# Stepwise optimization of an antibody Fv against an antibiotic biosynthesis monooxygenase

The target is an antibiotic biosynthesis monooxygenase from Nitrososphaera, possibly one domain of it: MALADQLVEKRALLEGMVFVAIADIELKKGKEEEFKKWFLQSNRVLARQDGFIARKLLKSPNGSQHRIMVIMESKEAFAKMHTTSEHAKLHTEALAFMARPPKISAYDSVS

The starting antibody Fv, heavy chain then light chain: VH: EVKLEESGGGLVQPGGSMKLSCVASGFNFDGYVMNWVRQSPEKGLDWVAEIWSKVLNYVTHYAESVKGRFTISRDDSKNSVYLQMNNLRPEDTGIYYCTPYSTESSYWGQGTLVTVSA VL: DVVMTQTPLSLPVSLGDQASISCRSSQSLQFRNGNNDLHWFLQKPGQSPKLLIYKASNRASGVPERFSGSGSGTDFTLKISRVEAEDLGVYFCSQGKRSPQTFGGGTKLEIK

Modelled complex:
Amino acid sequence: MALADQLVEKRALLEGMVFVAIADIELKKGKEEEFKKWFLQSNRVLARQDGFIARKLLKSPNGSQHRIMVIMESKEAFAKMHTTSEHAKLHTEALAFMARPPKISAYDSVS
Amino acid sequence: EVKLEESGGGLVQPGGSMKLSCVASGFNFDGYVMNWVRQSPEKGLDWVAEIWSKVLNYVTHYAESVKGRFTISRDDSKNSVYLQMNNLRPEDTGIYYCTPYSTESSYWGQGTLVTVSA
Amino acid sequence: DVVMTQTPLSLPVSLGDQASISCRSSQSLQFRNGNNDLHWFLQKPGQSPKLLIYKASNRASGVPERFSGSGSGTDFTLKISRVEAEDLGVYFCSQGKRSPQTFGGGTKLEIK
Repeated sequence: MALADQLVEKRALLEGMVFVAIADIELKKGKEEEFKKWFLQSNRVLARQDGFIARKLLKSPNGSQHRIMVIMESKEAFAKMHTTSEHAKLHTEALAFMARPPKISAYDSVS
Repeated sequence: EVKLEESGGGLVQPGGSMKLSCVASGFNFDGYVMNWVRQSPEKGLDWVAEIWSKVLNYVTHYAESVKGRFTISRDDSKNSVYLQMNNLRPEDTGIYYCTPYSTESSYWGQGTLVTVSA
Repeated sequence: DVVMTQTPLSLPVSLGDQASISCRSSQSLQFRNGNNDLHWFLQKPGQSPKLLIYKASNRASGVPERFSGSGSGTDFTLKISRVEAEDLGVYFCSQGKRSPQTFGGGTKLEIK
């Protein structure tokens, strides 16, 4: 795919208002690399969901804090994704890597 | 097998109160957004209220026609969703269904009839 | 709210006829991936609604091939190629892309 086509495609994916959810997570000791591999595979499953835009695993540059950022076309699409059997399975699997339940905050884009 | 059983309906006078219940089984209830939808001959199907999962902070939304009068709640330990209805009006008459929000299937119970009449 | 408009309100048919029911939404029901959040239900007399078609064109489990759905964006159609007695009842469209979920007013399929 030519560079110009890739840029047009990225603009189309991010154009419009979005809904962003951020989950603060704490991984069990020694599970970071295994979780990263699981996370990449889980994204391929969730990418099929209606309204899905992107999902990223973030790590503090100076620490061990991890966050999951989910970008959806709307709050309604985000809520709907959480009702699917695929998501329920992945949520259960994700919790096995975590020392505590995740803490979630959510945002509508304003620009 | 998914099962939904609504209950608590009946005859009530205008201004009265009533609480509906729904017990669900056959799916992971905790993960679902749950709805109440009602049906009348005059207005057809209209959405009443929703309550989101624990992961989504149990956020609730209401139809404008019921805001301030109805309260949706859930008890995940009992696989149950409830609708407290206050200051009932004749236009609230109908069959009330609880439904899980789903993308590939939609399940409906038998419903519970609410009749608001002098 | 997303307004769902169904036509016709009543559709009298003879058994074996084709039937076509229209549903129009006030906003696009299409996600960026191309899927449409438009669903069709049948409610037979004395019964609860049952899913026929999900995401505009997918038949639910056990639904005969004579039922088909089409359309995208704001305009959708349910077709029944040859109406049978068991198909009689009220057909509803619904959307779940935007809160709140909303429904069409229904189309009664009945014998002439």

Numbering runs sequentially along each chain as shown. The complexes are predicted structures, and every verdict on binding is computed from them and their interfaces; nothing here is measured.

The site mixes charge with grease. Acidic target residues D50, E73 and E76 lie mostly under the light chain, where R32, K55 and R98 form salt bridges with them in the starting model. Basic K75 and K80 lie near the heavy chain, alongside F78, A79, H82 and T83. Light-chain D37 also pairs with K80. Each step below modifies the incumbent, the best design so far.

## Step 1: light-chain S99G

S99 sits in CDR-L3, where its small polar side chain rests against target E76. The substitution S99G removes that side chain.

The binder bearing S99G is predicted to engage the target more tightly than the incumbent does, and replaces it. The backbone of G99 now hydrogen-bonds to E76, and the side chain of neighboring R98 bonds to the backbone of E73. Glycine's lack of bulk may let the loop settle more favorably against this acidic stretch.

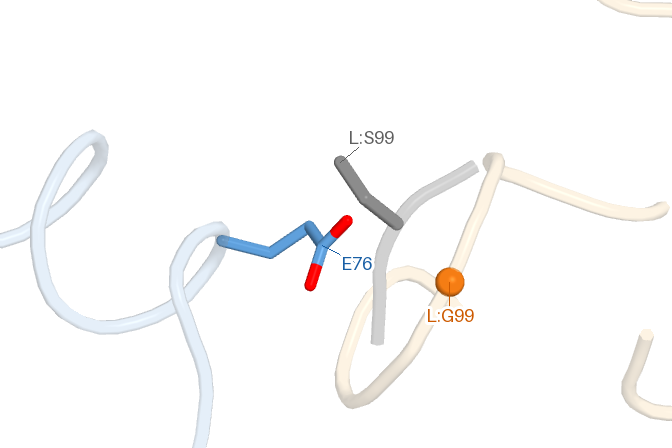
Light-chain S99G near target E76, with the old binder laid onto the new pose; old side chain gray, new one orange, target residues blue. In every panel, a dashed line is a polar contact in that particular model; the description keeps to bonds found in a majority of the models.

## Step 2: heavy-chain L56M with light-chain F31T

Heavy-chain L56, in CDR-H2, lies against target F78 and H82. Light-chain F31, in CDR-L1, covers D50, G51, E73 and A77. L56M exchanges one hydrophobic chain for a more flexible one; F31T replaces an aromatic ring with a small polar group.

As a variant of the incumbent, the pair is predicted to be a much weaker binder, so the incumbent stays. M56 keeps F78 and H82 and adds I104, while T31 retains only E73. The lost aromatic surface is a plausible cause, but the whole pose shifts and the two effects cannot be separated.

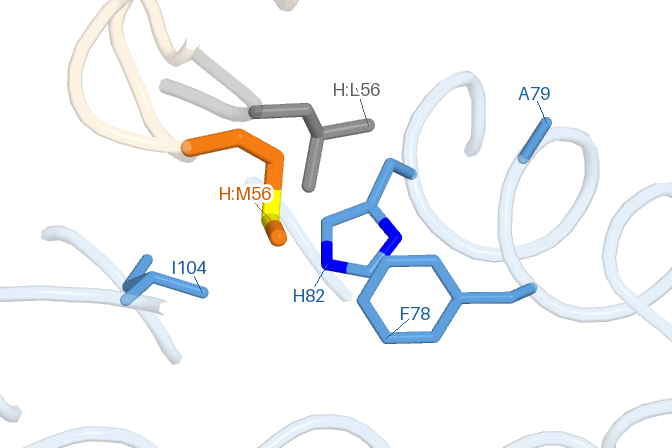
Heavy-chain L56M, with target F78, A79, H82 and I104.

## Step 3: heavy-chain G31K with W52Q

G31, in CDR-H1, only grazes target H82 and T83. W52, in CDR-H2, spreads over K75, F78 and A79. G31K adds a long basic chain; W52Q trades a large aromatic for a smaller polar amide.

On a computed pass, this pair seems to help binding, and it is carried forward. K31 and Q52 themselves make only slight contact, but heavy-chain E50 now forms a salt bridge with K75, V55 reaches H82 and L56 reaches F19. Opposite charges at E50 and K75 offer a likely reason, though neither substitution can be credited alone.

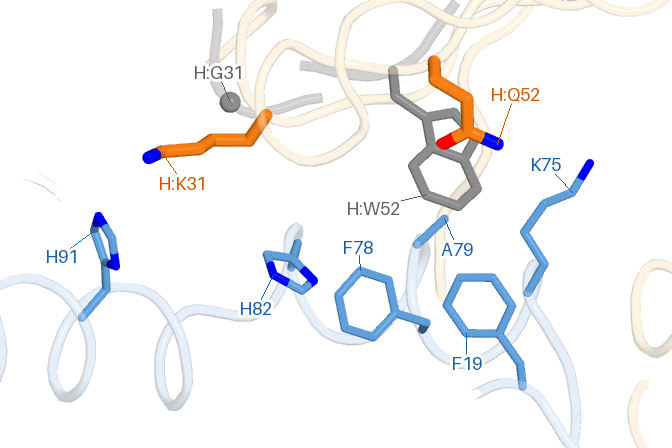
Heavy-chain G31K and W52Q, with target F19, K75, F78, A79, H82 and H91.

## Step 4: heavy-chain Y101R with S105E

Both positions lie in CDR-H3. Y101 rests on target E76 and K80, while S105 has no lasting contact. Y101R introduces a positive charge, S105E a negative one.

The binder bearing Y101R and S105E is predicted to engage the target more tightly than the incumbent does, and takes its place. E105 forms a salt bridge with K80, whereas R101 sits near the same lysine with a like charge. The gain more plausibly reflects the glutamate, but the pair was not split.

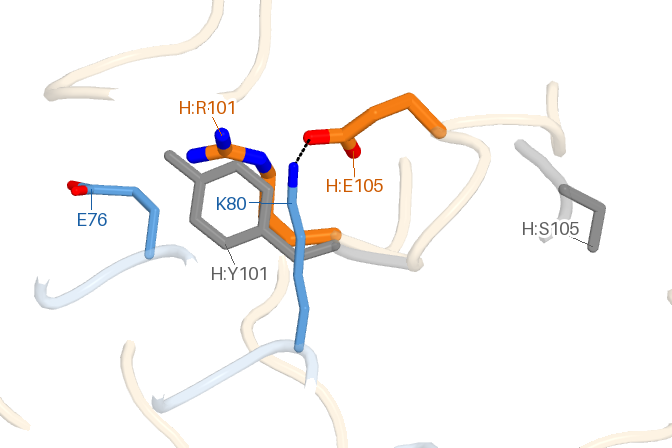
Heavy-chain Y101R and S105E, with target E76 and K80.

## Step 5: heavy-chain R101N with light-chain F31H

R101 sits close to K80, positive beside positive; R101N makes it neutral. Light-chain F31 still covers D50, G51, E73 and A77; F31H keeps a ring but makes it smaller and more polar.

As a variant of the incumbent, this pair is predicted to be a weaker binder and is set aside. N101 touches K80, and H31 gains hydrogen bonds to E73 and to the backbone of G51. Against that, H31 loses A77, and light-chain K97 loses its salt bridge with E73. Added polarity may not repay the lost hydrophobic cover.

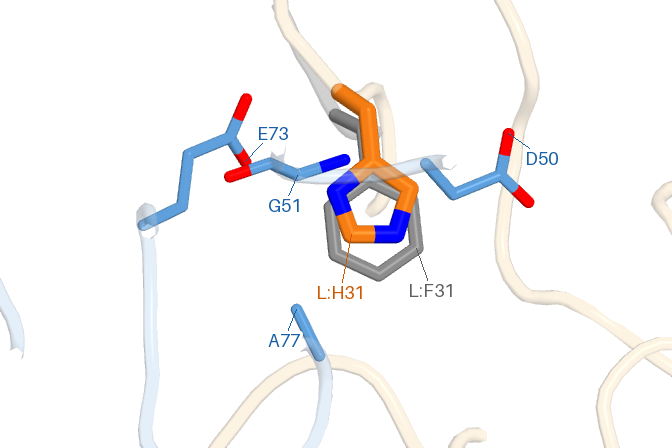
Light-chain F31H, with target D50, G51, E73 and A77.

## Step 6: heavy-chain Y32W with light-chain D37V

Heavy-chain Y32, in CDR-H1, lies against T83. Light-chain D37, in CDR-L1, forms a salt bridge with K80. Y32W enlarges the aromatic group; D37V swaps an acid for a hydrophobic side chain.

On a computed pass, the pair seems to hurt binding, and the incumbent remains. W32 still meets T83, but V37 has no settled contact, and the backbone hydrogen bond from light-chain G96 to K80 also disappears. Valine has no charge to answer the lysine, which probably contributes.

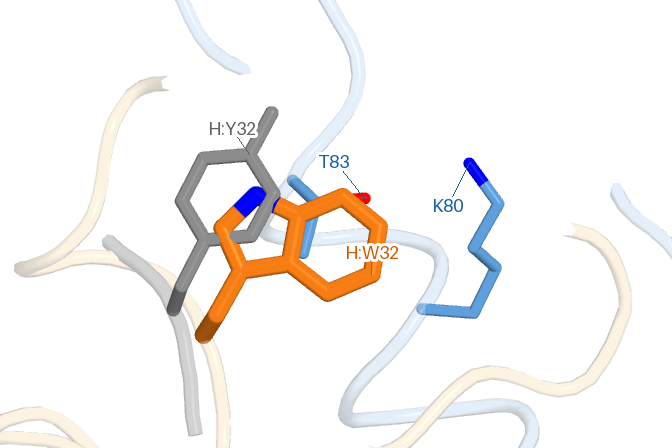
Heavy-chain Y32W, with target K80 and T83.

## Step 7: light-chain F31I

F31 is tried alone here. Its ring spans D50, G51, E73 and A77; F31I keeps the hydrophobic character but gives up the aromatic ring.

The binder bearing F31I is predicted to engage the target much less tightly than the incumbent does, and is not kept. The model gives no reliable placement for this variant, so its contacts cannot explain the drop. The inference is that hydrophobicity without the ring is not enough.

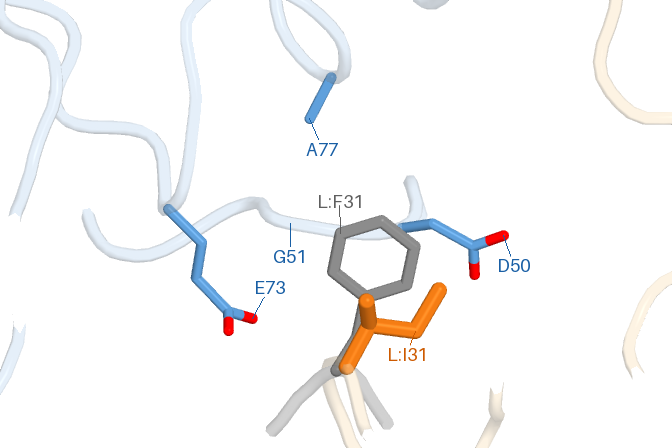
Light-chain F31I laid onto the earlier design's pose, with target D50, G51, E73 and A77.

## Step 8: light-chain F31A with R32K

F31 makes the contacts just described. Its neighbor R32 rests on I53 and E73, and its backbone hydrogen-bonds to E73. F31A cuts the side chain to a stub; R32K preserves the positive charge on a different group.

As a variant of the incumbent, the pair is predicted to be a weaker binder, and it is dropped. A31 touches only D50, and K32 keeps just the backbone bond. Light-chain N33 gains a bond to the backbone of R48, but lost side-chain coverage at both positions likely outweighs it.

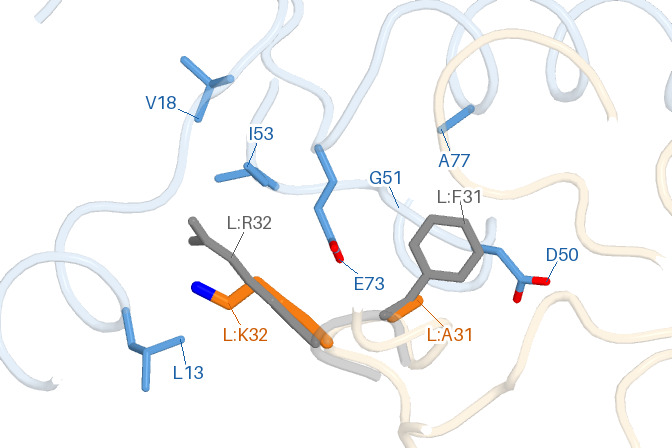
Light-chain F31A and R32K, with target L13, V18, D50, G51, I53, E73 and A77.

## Step 9: light-chain R98T with G99S

In CDR-L3, the R98 side chain hydrogen-bonds to the backbone of E73, and the G99 backbone bonds to E76. R98T shortens the chain and removes its charge; G99S restores the original serine.

On a computed pass, this pair seems to hurt binding, so the incumbent holds. S99 keeps the backbone bond and adds a side-chain bond to E76, yet T98 merely brushes E76 and K97 loses its salt bridge with E73. Threonine's missing positive charge may matter beside these acids.

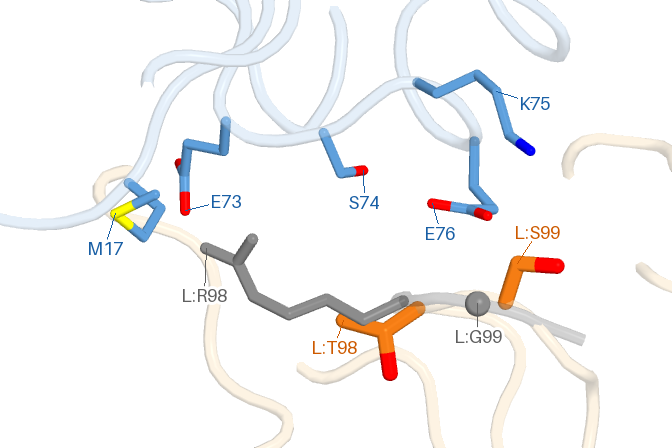
Light-chain R98T and G99S, with target M17, E73, S74, K75 and E76.

## Step 10: heavy-chain Y32V

Y32, resting on T83, is now changed alone. Y32V substitutes a small aliphatic side chain for the tyrosine.

The binder bearing Y32V is predicted to engage the target less tightly than the incumbent does, and goes no further. V32 still touches T83, so the local contact does not explain the result. The one recorded loss is the salt bridge between heavy-chain E105 and K80, perhaps an indirect effect of losing tyrosine's bulk.

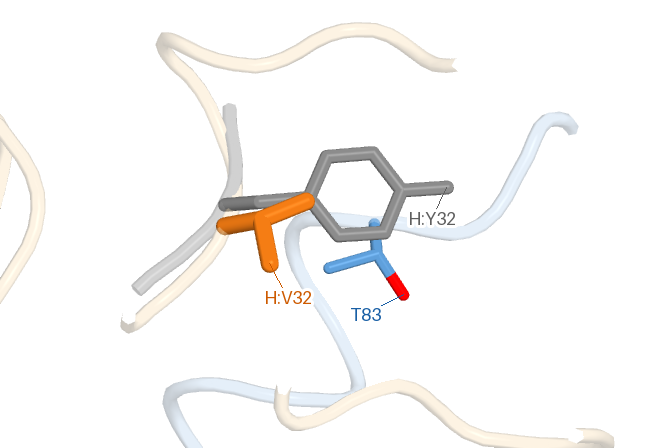
Heavy-chain Y32V, with target T83.

## Step 11: heavy-chain Y32L with light-chain R32Y

Heavy-chain Y32 meets T83; light-chain R32 lies on I53 and E73 and holds E73 through its backbone. Y32L brings in an aliphatic chain, R32Y an uncharged aromatic.

As a variant of the incumbent, the pair is predicted to be a much weaker binder and is rejected. L32 keeps T83, and the new light-chain Y32 even adds V8 and A12. Heavy-chain E104 replaces E105 as K80's salt-bridge partner. One possible cost is the loss of arginine's positive charge beside E73; the contacts do not otherwise account for so large a drop.

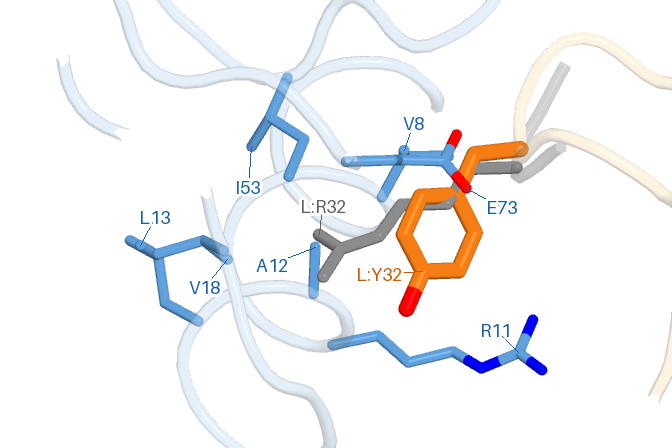
Light-chain R32Y, with target V8, R11, A12, L13, V18, I53 and E73.

## Step 12: heavy-chain E50M with S102T

E50, in CDR-H2, forms a salt bridge with K75. S102, in CDR-H3, just skims K80. E50M removes the negative charge; S102T adds a methyl group.

On a computed pass, the pair seems to hurt binding, and the incumbent is unchanged. M50 has no settled contact and T102 behaves much as S102 did. Light-chain R98 gains a bond to the backbone of M17, but the uncharged methionine cannot pair with K75, the likeliest reason.

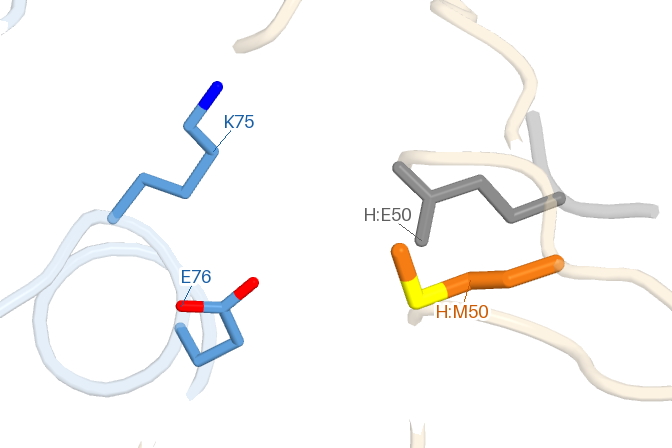
Heavy-chain E50M, with target K75 and E76.

## Step 13: heavy-chain Y32H with light-chain N35K

Heavy-chain Y32 lies on T83. Light-chain N35, in CDR-L1, touches D50 and hydrogen-bonds to it. Y32H places a smaller, more polar ring; N35K offers D50 a positive charge.

The binder bearing both is predicted to engage the target less tightly than the incumbent does, and is discarded. H32 keeps T83, but K35 only rests on D50, with neither the hydrogen bond nor a salt bridge in the model. Opposite charge alone apparently does not make up for the asparagine's bond.

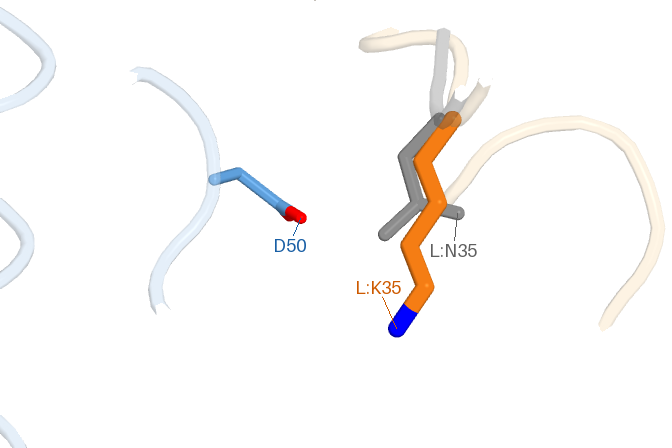
Light-chain N35K, with target D50.

## Step 14: light-chain N33R with K97Q

N33, in CDR-L1, hydrogen-bonds to D50. K97, in CDR-L3, forms a salt bridge with E73 and a backbone bond to S74. N33R adds length and positive charge; K97Q removes a charge.

As a variant of the incumbent, the pair is predicted to be a weaker binder and is not adopted. R33 leaves D50 and lies against R48, while Q97 keeps only the backbone bond. Placing like charges together and losing the pairing with E73 are both plausible costs.

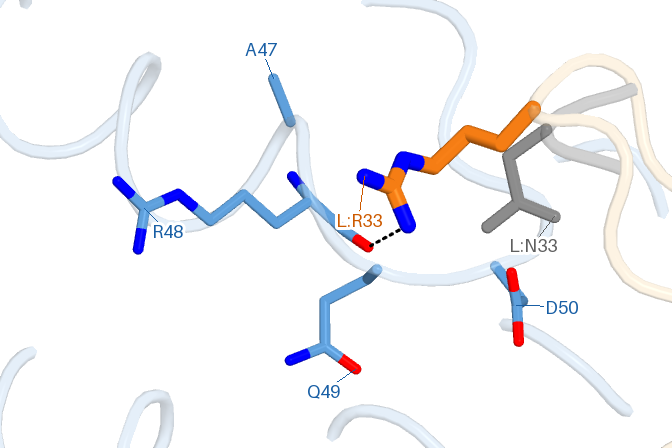
Light-chain N33R, with target A47, R48, Q49 and D50.

## The final design

The best design overall is the incumbent from step 4, carrying light-chain S99G and heavy-chain G31K, W52Q, Y101R and S105E. It is predicted to bind far better than the start: VH: EVKLEESGGGLVQPGGSMKLSCVASGFNFDKYVMNWVRQSPEKGLDWVAEIQSKVLNYVTHYAESVKGRFTISRDDSKNSVYLQMNNLRPEDTGIYYCTPRSTEESYWGQGTLVTVSA VL: DVVMTQTPLSLPVSLGDQASISCRSSQSLQFRNGNNDLHWFLQKPGQSPKLLIYKASNRASGVPERFSGSGSGTDFTLKISRVEAEDLGVYFCSQGKRGPQTFGGGTKLEIK

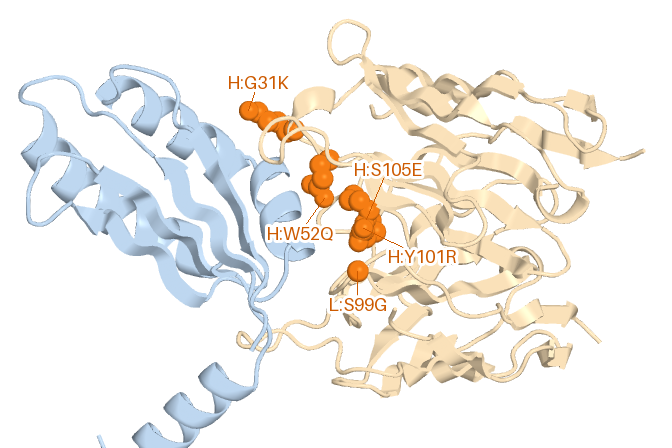
The whole final complex, target pale blue and binder pale orange, with side chains that differ from the start as orange spheres.

## What this target wants from a binder

The predictions favor matching charge to each side of the site. On the heavy chain, acids at 50 and 105 suit K75 and K80; on the light chain, D37 also serves K80. Basic side chains at light-chain 32, 97 and 98 suit the acidic stretch around E73 and E76, and K55 pairs with D50. Most of these positions were tested only in pairs, and K55 not at all.

Light-chain 31 gives the firmest lesson: phenylalanine is favored over threonine, histidine, isoleucine and alanine, with isoleucine failing alone. Heavy-chain 32 favors tyrosine over tryptophan, valine, leucine and histidine, with valine tested alone, although T83 contact survives every change. Asparagines at light-chain 33 and 35 appear to suit D50, and glycine at 99 is favored over serine.

The predictions advise against shrinking F31, neutralizing the charges that face K75, K80 or E73, and placing a positive side chain near R48. Heavy-chain R101 remains unresolved: it sits beside like-charged K80, but its replacement was tried only together with F31H.